# A nanobody interface on a RelE/ParE family toxin

The target is a RelE/ParE family toxin of a type II toxin-antitoxin system from the Bacteroidota/Chlorobiota group. The site is a mostly helical surface that mixes hydrophobic and charged side chains, with a tryptophan contributed by a strand.

Target sequence: MATIYWSDLAKKDYWNNIDYLLEEWTVVEASNFIERVDEYLNIISKKPKTFLNTKYKNVHAVPVIPQITLFYRIIDKKNIELVRFWNNAKNPNSFHF

Starting nanobody (VHH, 118 residues): QVQLVESGGGLVQAGGSLRLSCVVSGSISNVIFMGWYRQAPGKQRELVAAILGSGRTYYVDSVKGRFTISKDNAKKTVYLQMNSLKPEDTADYFCNLIQRGPLVINVWGQGTQVTVSS

Predicted structure:
Amino acid sequence: MATIYWSDLAKKDYWNNIDYLLEEWTVVEASNFIERVDEYLNIISKKPKTFLNTKYKNVHAVPVIPQITLFYRIIDKKNIELVRFWNNAKNPNSFHF
Amino acid sequence: QVQLVESGGGLVQAGGSLRLSCVVSGSISNVIFMGWYRQAPGKQRELVAAILGSGRTYYVDSVKGRFTISKDNAKKTVYLQMNSLKPEDTADYFCNLIQRGPLVINVWGQGTQVTVSS
């Protein structure tokens, strides 16, 4: 089992996306996001390479819900860093980490 | 720590009513929402009704006009009034509380069974 580390940016993204879903969508989307994050972090901790390799700095990507994509970095076999929870409605040209 | 205890389930005939209660024990702060989920045998759990910290409510389409969520802050209790019950409402009903902490604080009750006979 790998340890999941939350970067400060990932924590900020996480809460901003919950607020976004409650405001612009419904509580259903917010609830789904919360549950899907927990589910996918469990998968990632067991099988870190399961999701799309972006081919940039060992970063992988998975849509947690259609609106929001999780980006995480495999540091090593035991350590994973959450990098971003990207809102897919945002301008992709502003995406950085 | 926060705990949720549901009550008010039971057996009722179609067209009948039940009132579920969810009592919150412990400290509650920064509530994002409280909700009722249900799970029928062999089915996935679904959100039935929620009340946000703002007081806004949500209902799944299949219960709109029949179910009402409400809260009593003095009693730290959330209610689900279920009217005009149908056999398809038969399920385990779970109370859920989502709070804002350093990360999400997600608390579940143990559930209460509702059985609606035709």

All structures and outcomes are computed, and no experiment supports them. Numbering is sequential along each chain, not by an antibody scheme, and residues belong to the nanobody unless marked as the target's.

Initially, F33, L47, A50, L52 and Y58 surround target V27. In CDR3, R100, L103 and V104 reach the aromatic target residues W6, Y14 and W15. Framework Y37 hydrogen-bonds to target S31, and R45 forms a salt bridge with target E35.

## The CDR loops across the helical face

Trial 1 combines F33->L, L52->W and N106->D and is far inferior by the score. F33 in CDR1 and L52 in CDR2 originally rest on target V27, while N106 in CDR3 grazes target I34 and E35. The variant cannot be placed reliably, so crowding by tryptophan and repulsion between aspartate and target E35 are only possibilities.

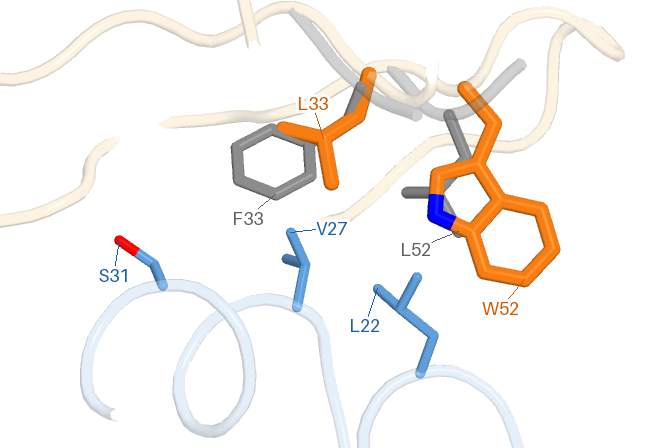
F33->L and L52->W are overlaid on the earlier pose near target V27 and S31, with old side chains gray, new ones orange and target residues blue. In every panel, a dashed line is a polar contact in that particular model; some don't hold up in repeat predictions, and the text doesn't count them.

In trial 2, the CDR3 changes G101->M and N106->H are predicted to destabilize the complex strongly. Both enlarge residues that make only glancing contact, G101 with target W15 and N106 with target I34 and E35. Room may be limited, but no dependable structure emerges to show it.

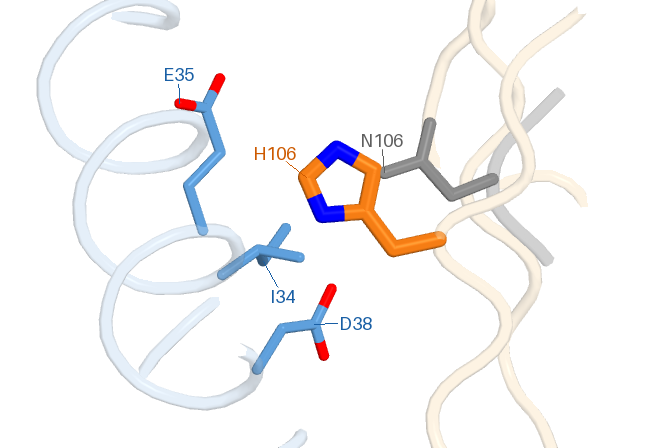
N106->H is shown with target I34, E35 and D38.

Trial 3 pairs I32->M in CDR1 with Y58->L in CDR2 and is expected to hurt greatly. In the incumbent, I32 lies against target W15, and Y58 covers target V27 and V28. The replacements are hydrophobic, yet the binding mode becomes uncertain, suggesting that shape also matters.

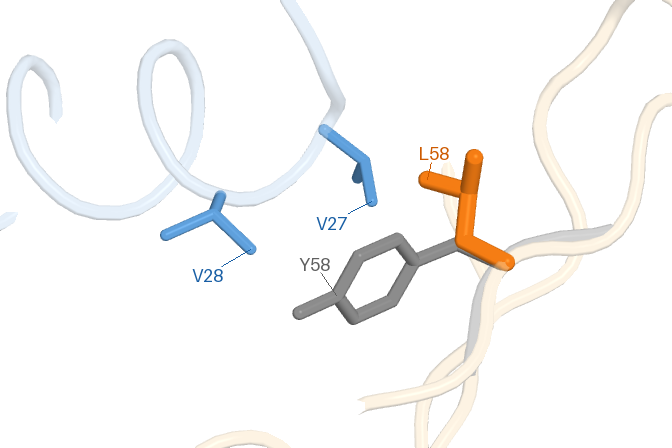
Y58->L is overlaid on the earlier pose beside target V27 and V28.

With R56->I and R100->Y, trial 4 is far inferior by the score. R56 in CDR2 only brushes target L22 and E23, whereas R100 leans on target W15 and forms a salt bridge with target D19. Losing that charge pair is a plausible cause, although the variant has no trustworthy pose.

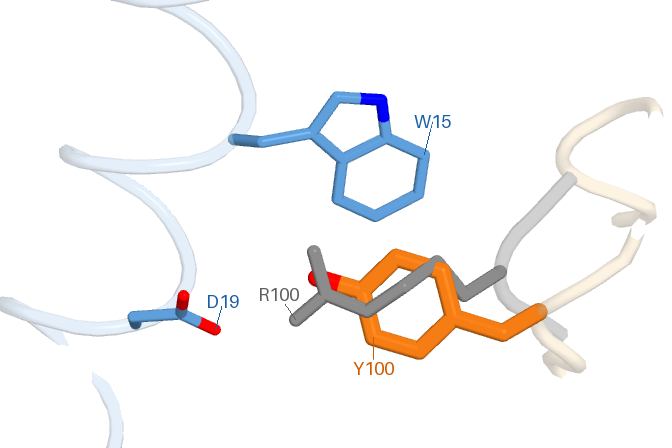
R100->Y is overlaid on the earlier pose with target W15 and D19.

Trial 5 introduces F33->Y and S54->D, which are predicted to stabilize the complex and are carried forward. Tyrosine keeps the ring's contacts with target V27 and S31. In CDR2, S54 has no steady partner, and its replacement sits near the like charge of target E23. These contacts do not explain the gain.

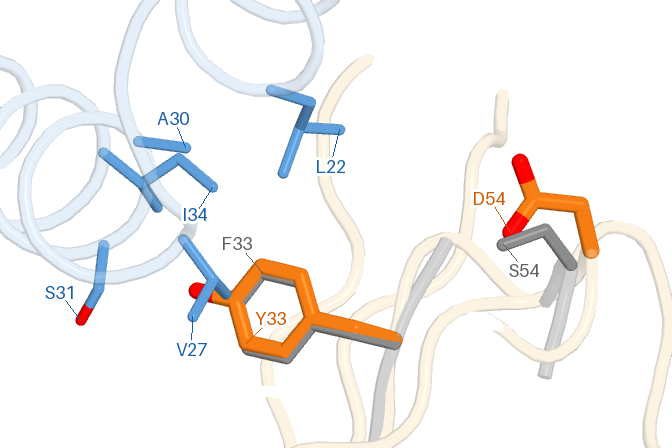
F33->Y and S54->D appear with target V27, S31 and I34.

## CDR3 and the aromatic patch

The changes in trial 6, I32->T and L103->I, are expected to hurt severely. Threonine puts a smaller, polar group where I32 meets target W15, and isoleucine moves the branch point of the side chain touching target W6. Either could spoil packing against a tryptophan, but the variant's placement is unresolved.

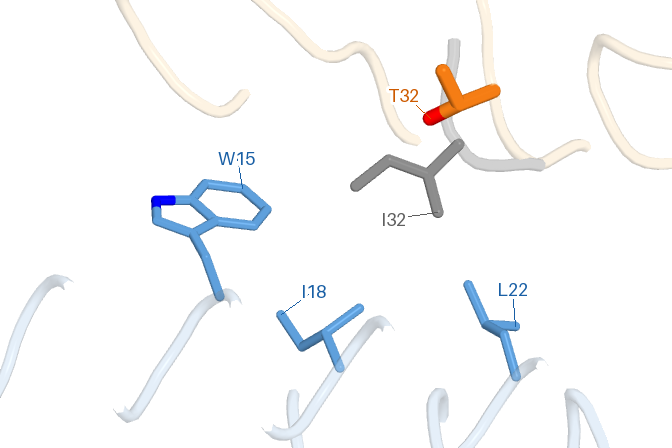
I32->T is overlaid on the earlier pose near target W15, I18 and L22.

Trial 7, with S29->A, I98->V and V104->P, is superior by the score and becomes the incumbent. Position 29 in CDR1 has no steady contact either way, and V98 retains target I34. V104 touches target Y14, W15 and I34, whereas P104 sits against target W6 and Y14. Elsewhere, Y33 and N106 gain packing with target I34, and the G101 backbone gains a hydrogen bond to target W15. Proline may hold CDR3 in a better-fitting shape, though its effect is not isolated.

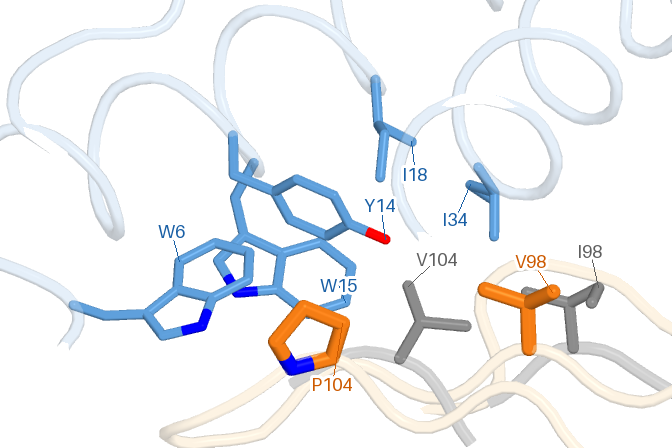
V104->P and I98->V are drawn with target W6, Y14, W15 and I34.

In trial 8, Y33->R, V98->Y and G101->L are predicted to destabilize the complex greatly. They bring a charge to the contact with target V27, a large ring to target I34, and a side chain to the glycine bonded to target W15. No reliable pose results, and any of the three could be responsible.

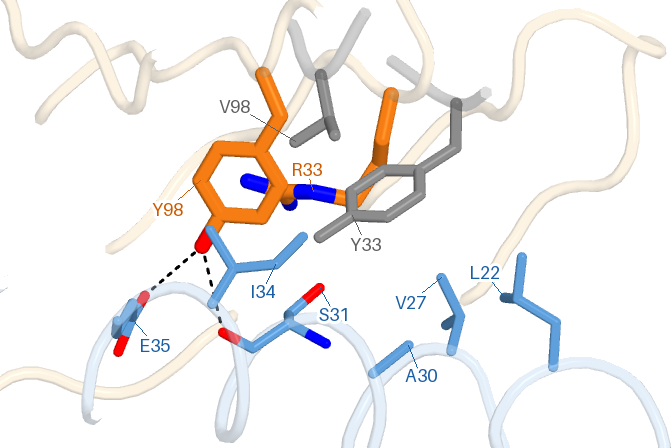
Y33->R and V98->Y are shown near target V27, S31 and I34.

## The valine patch and the CDR3 contacts

Trial 9 makes Y58->F and R100->Y and is inferior by the score. F58 keeps target V27 and V28 and adds target T26, while Y37 gains packing with target S31. Y100 still lies on target W15, but a hydrogen bond replaces the salt bridge to target D19. The lost charge may outweigh the added packing, though the missing hydroxyl at 58 could also matter.

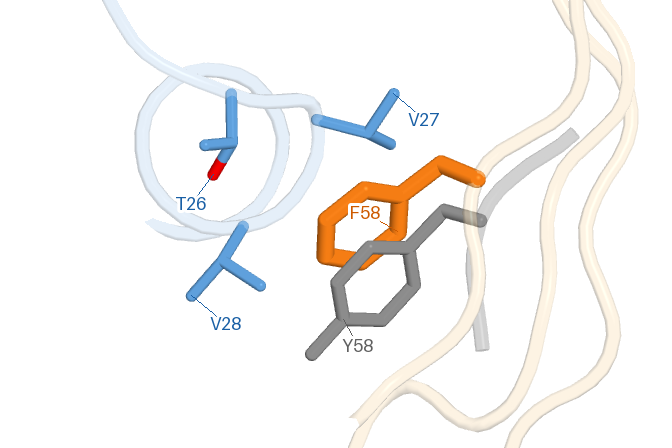
Y58->F appears beside target T26, V27 and V28.

Together, L52->I, Y58->N and R100->Y in trial 10 are expected to hurt greatly. The salt bridge to target D19 is again removed, and both CDR2 changes alter side chains covering target V27. Since Y100 permits a defined pose in trial 9 and none emerges here, poorer hydrophobic cover probably adds to the cost.

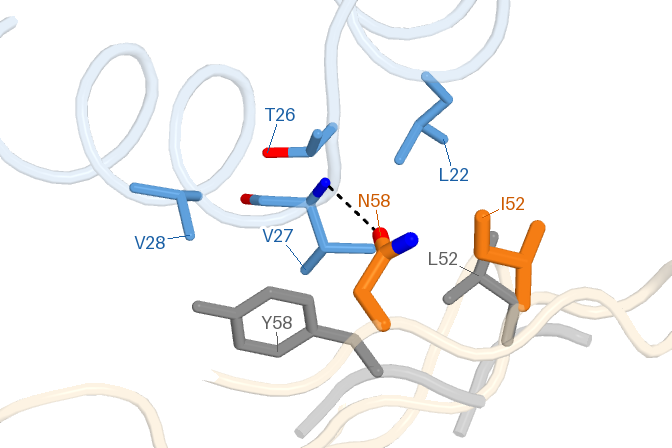
Y58->N and L52->I are drawn with target L22, V27 and V28.

Trial 11 tests L52->S and N106->S, a pair that is far inferior by the score. S52 gives up the contact with target V27, and S106 only skims target I34, where asparagine fits closely. L47 and Y58 also lose target V27, although I32 gains target L22. The shorter side chains appear to loosen the wider hydrophobic cluster.

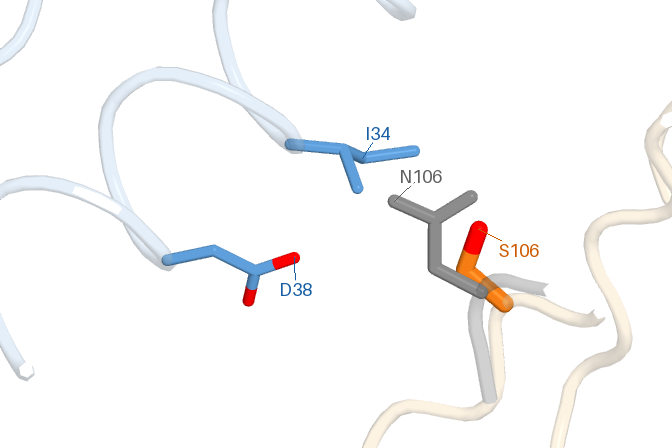
N106->S is shown with target I34 and D38.

For trial 12, Y58->V and L103->W are predicted to destabilize the complex. V58 keeps target V27 but loses target V28. W103 forfeits leucine's contact with target W6 and merely grazes target W15, so the larger side chain apparently brings no better fit.

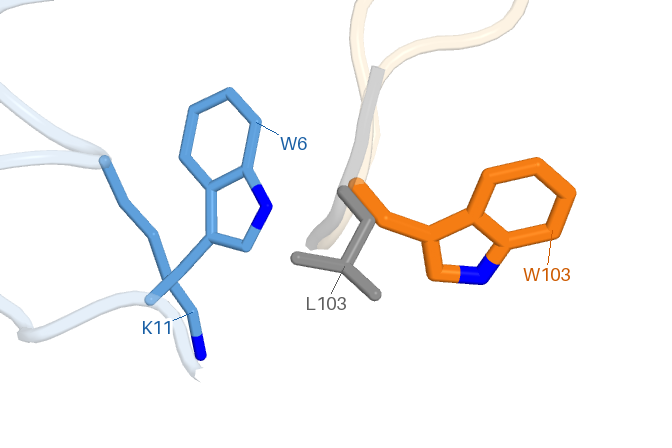
L103->W appears with target W6 and K11.

Trial 13 combines Y58->S with G101->H and is expected to hurt severely. S58 likewise retains target V27 without target V28, and H101 loses the backbone hydrogen bond to target W15. Glycine may permit a loop conformation that larger residues disfavor, consistent with trials 2 and 8.

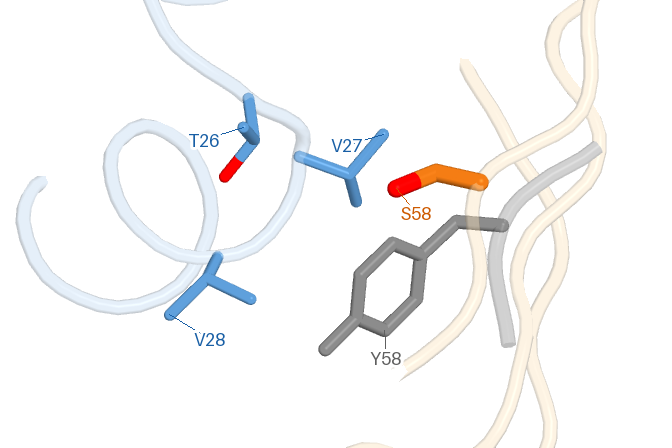
Y58->S is drawn beside target T26, V27 and V28.

With Y33->V, L52->A and R100->K, trial 14 is far inferior by the score. Two side chains around target V27 shrink. Lysine keeps the charge suited to target D19 but lacks arginine's flat guanidinium group, which may suit target W15. Without a credible pose, these explanations remain tentative.

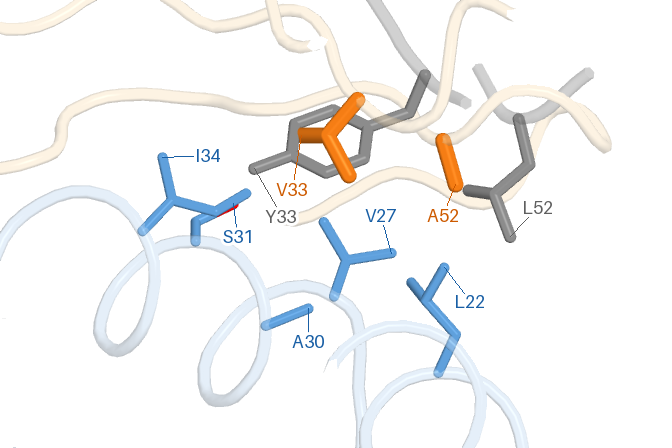
Y33->V and L52->A are shown with target V27, S31 and I34.

## CDR3 and the charged rim

In trial 15, P102->D and I105->N are predicted to stabilize the complex, and both enter the incumbent. P102 hardly reaches target K11, whereas D102 lies against it and forms a salt bridge. Position 105 has no steady target contact before or after. Charge pairing is an appealing explanation, but an indirect effect of N105 is also possible.

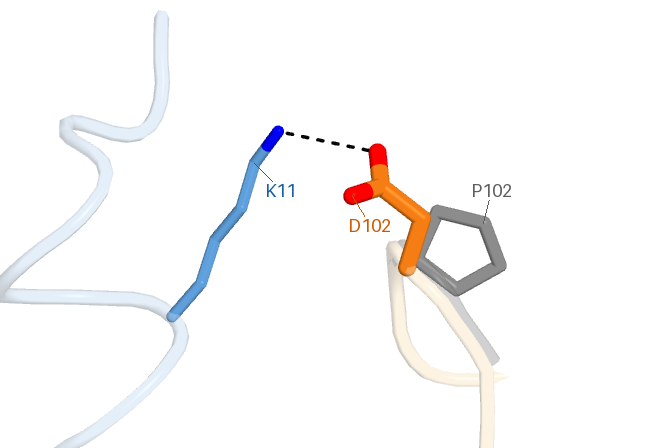
P102->D appears next to target K11.

Trial 16 introduces R100->I and G101->F, which are expected to hurt greatly. Isoleucine cannot pair with target D19, and phenylalanine adds bulk where the backbone bonds to target W15. The variant has no settled placement, suggesting that hydrophobicity cannot replace these polar interactions.

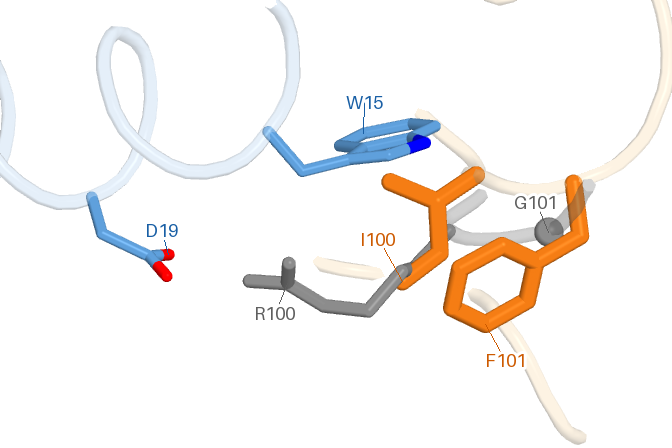
R100->I and G101->F are overlaid on the earlier pose with target W15 and D19.

The reversions Y33->F and D102->P in trial 17 are about level by the score, so the incumbent stays. F33 matches tyrosine's contacts with target V27, S31 and I34, while P102 loses the salt bridge and only brushes target K11 and W15. Unless the changes offset each other, neither the hydroxyl nor this bridge seems essential, which cautions against crediting them for trials 5 and 15.

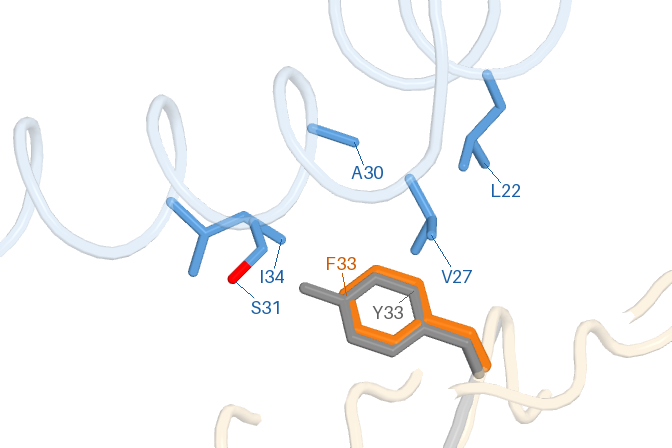
Y33->F is drawn with target V27, S31 and I34.

Trial 18, with R56->L and N106->G, is predicted to destabilize the complex. In the incumbent, R56 now forms a salt bridge with target E23, and N106 touches target I34 while hydrogen-bonding to target E35 and D38. Neither replacement holds a steady contact, and P104 loses a contact it has acquired with target W15. The loss of polar partners for the acidic rim probably contributes.

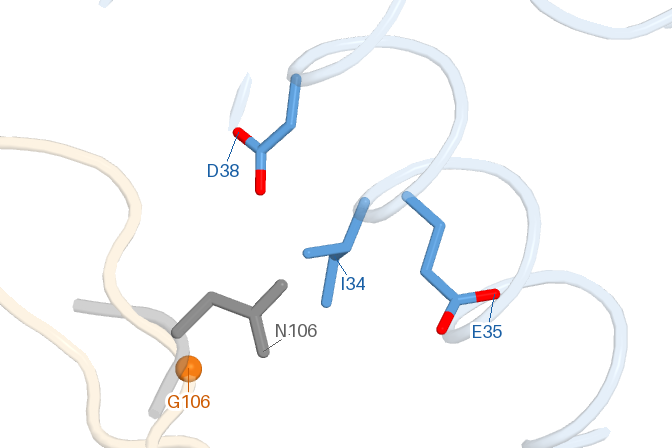
N106->G is shown near target I34, E35 and D38.

## The whole interface

The best design comes from trial 15 and carries S29->A, F33->Y, S54->D, I98->V, P102->D, V104->P and I105->N. It is far superior to the start by the score, and its interface is predicted with moderate confidence.

Final sequence: QVQLVESGGGLVQAGGSLRLSCVVSGSIANVIYMGWYRQAPGKQRELVAAILGDGRTYYVDSVKGRFTISKDNAKKTVYLQMNSLKPEDTADYFCNLVQRGDLPNNVWGQGTQVTVSS

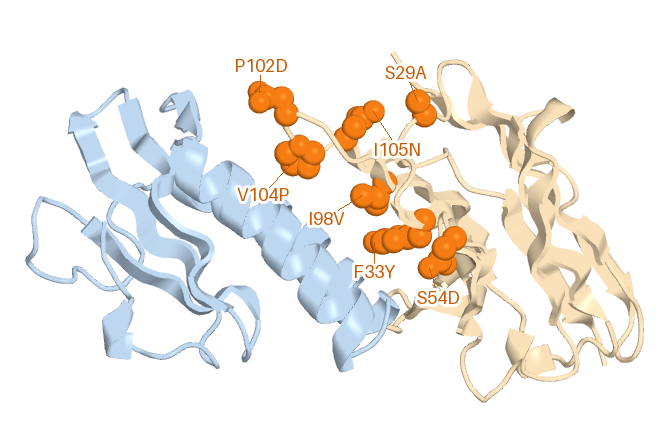
The final complex shows the target in pale blue and the nanobody in pale orange, with side chains that differ from the start as orange spheres.

Because every trial combines changes, preferences at single positions are inferences. The predictions favor hydrophobic cover for target V27 and V28, supplied by tyrosine or phenylalanine at 33 together with L47, A50, L52 and Y58. At target W6, Y14 and W15, they favor a CDR3 with glycine at 101, leucine at 103 and proline at 104, alongside a compact aliphatic residue at 98 for target I34.

The acidic rim is best matched by positive charges and hydrogen-bond donors: R100 for target D19, R56 for target E23, and N106 for target E35 and D38. Aspartate at 102 complements target K11 but appears optional. The predictions disfavor combinations that remove the rings at 33 or 58, reshape the leucines at 52 or 103, add bulk at 101, or replace I32, R100 or N106.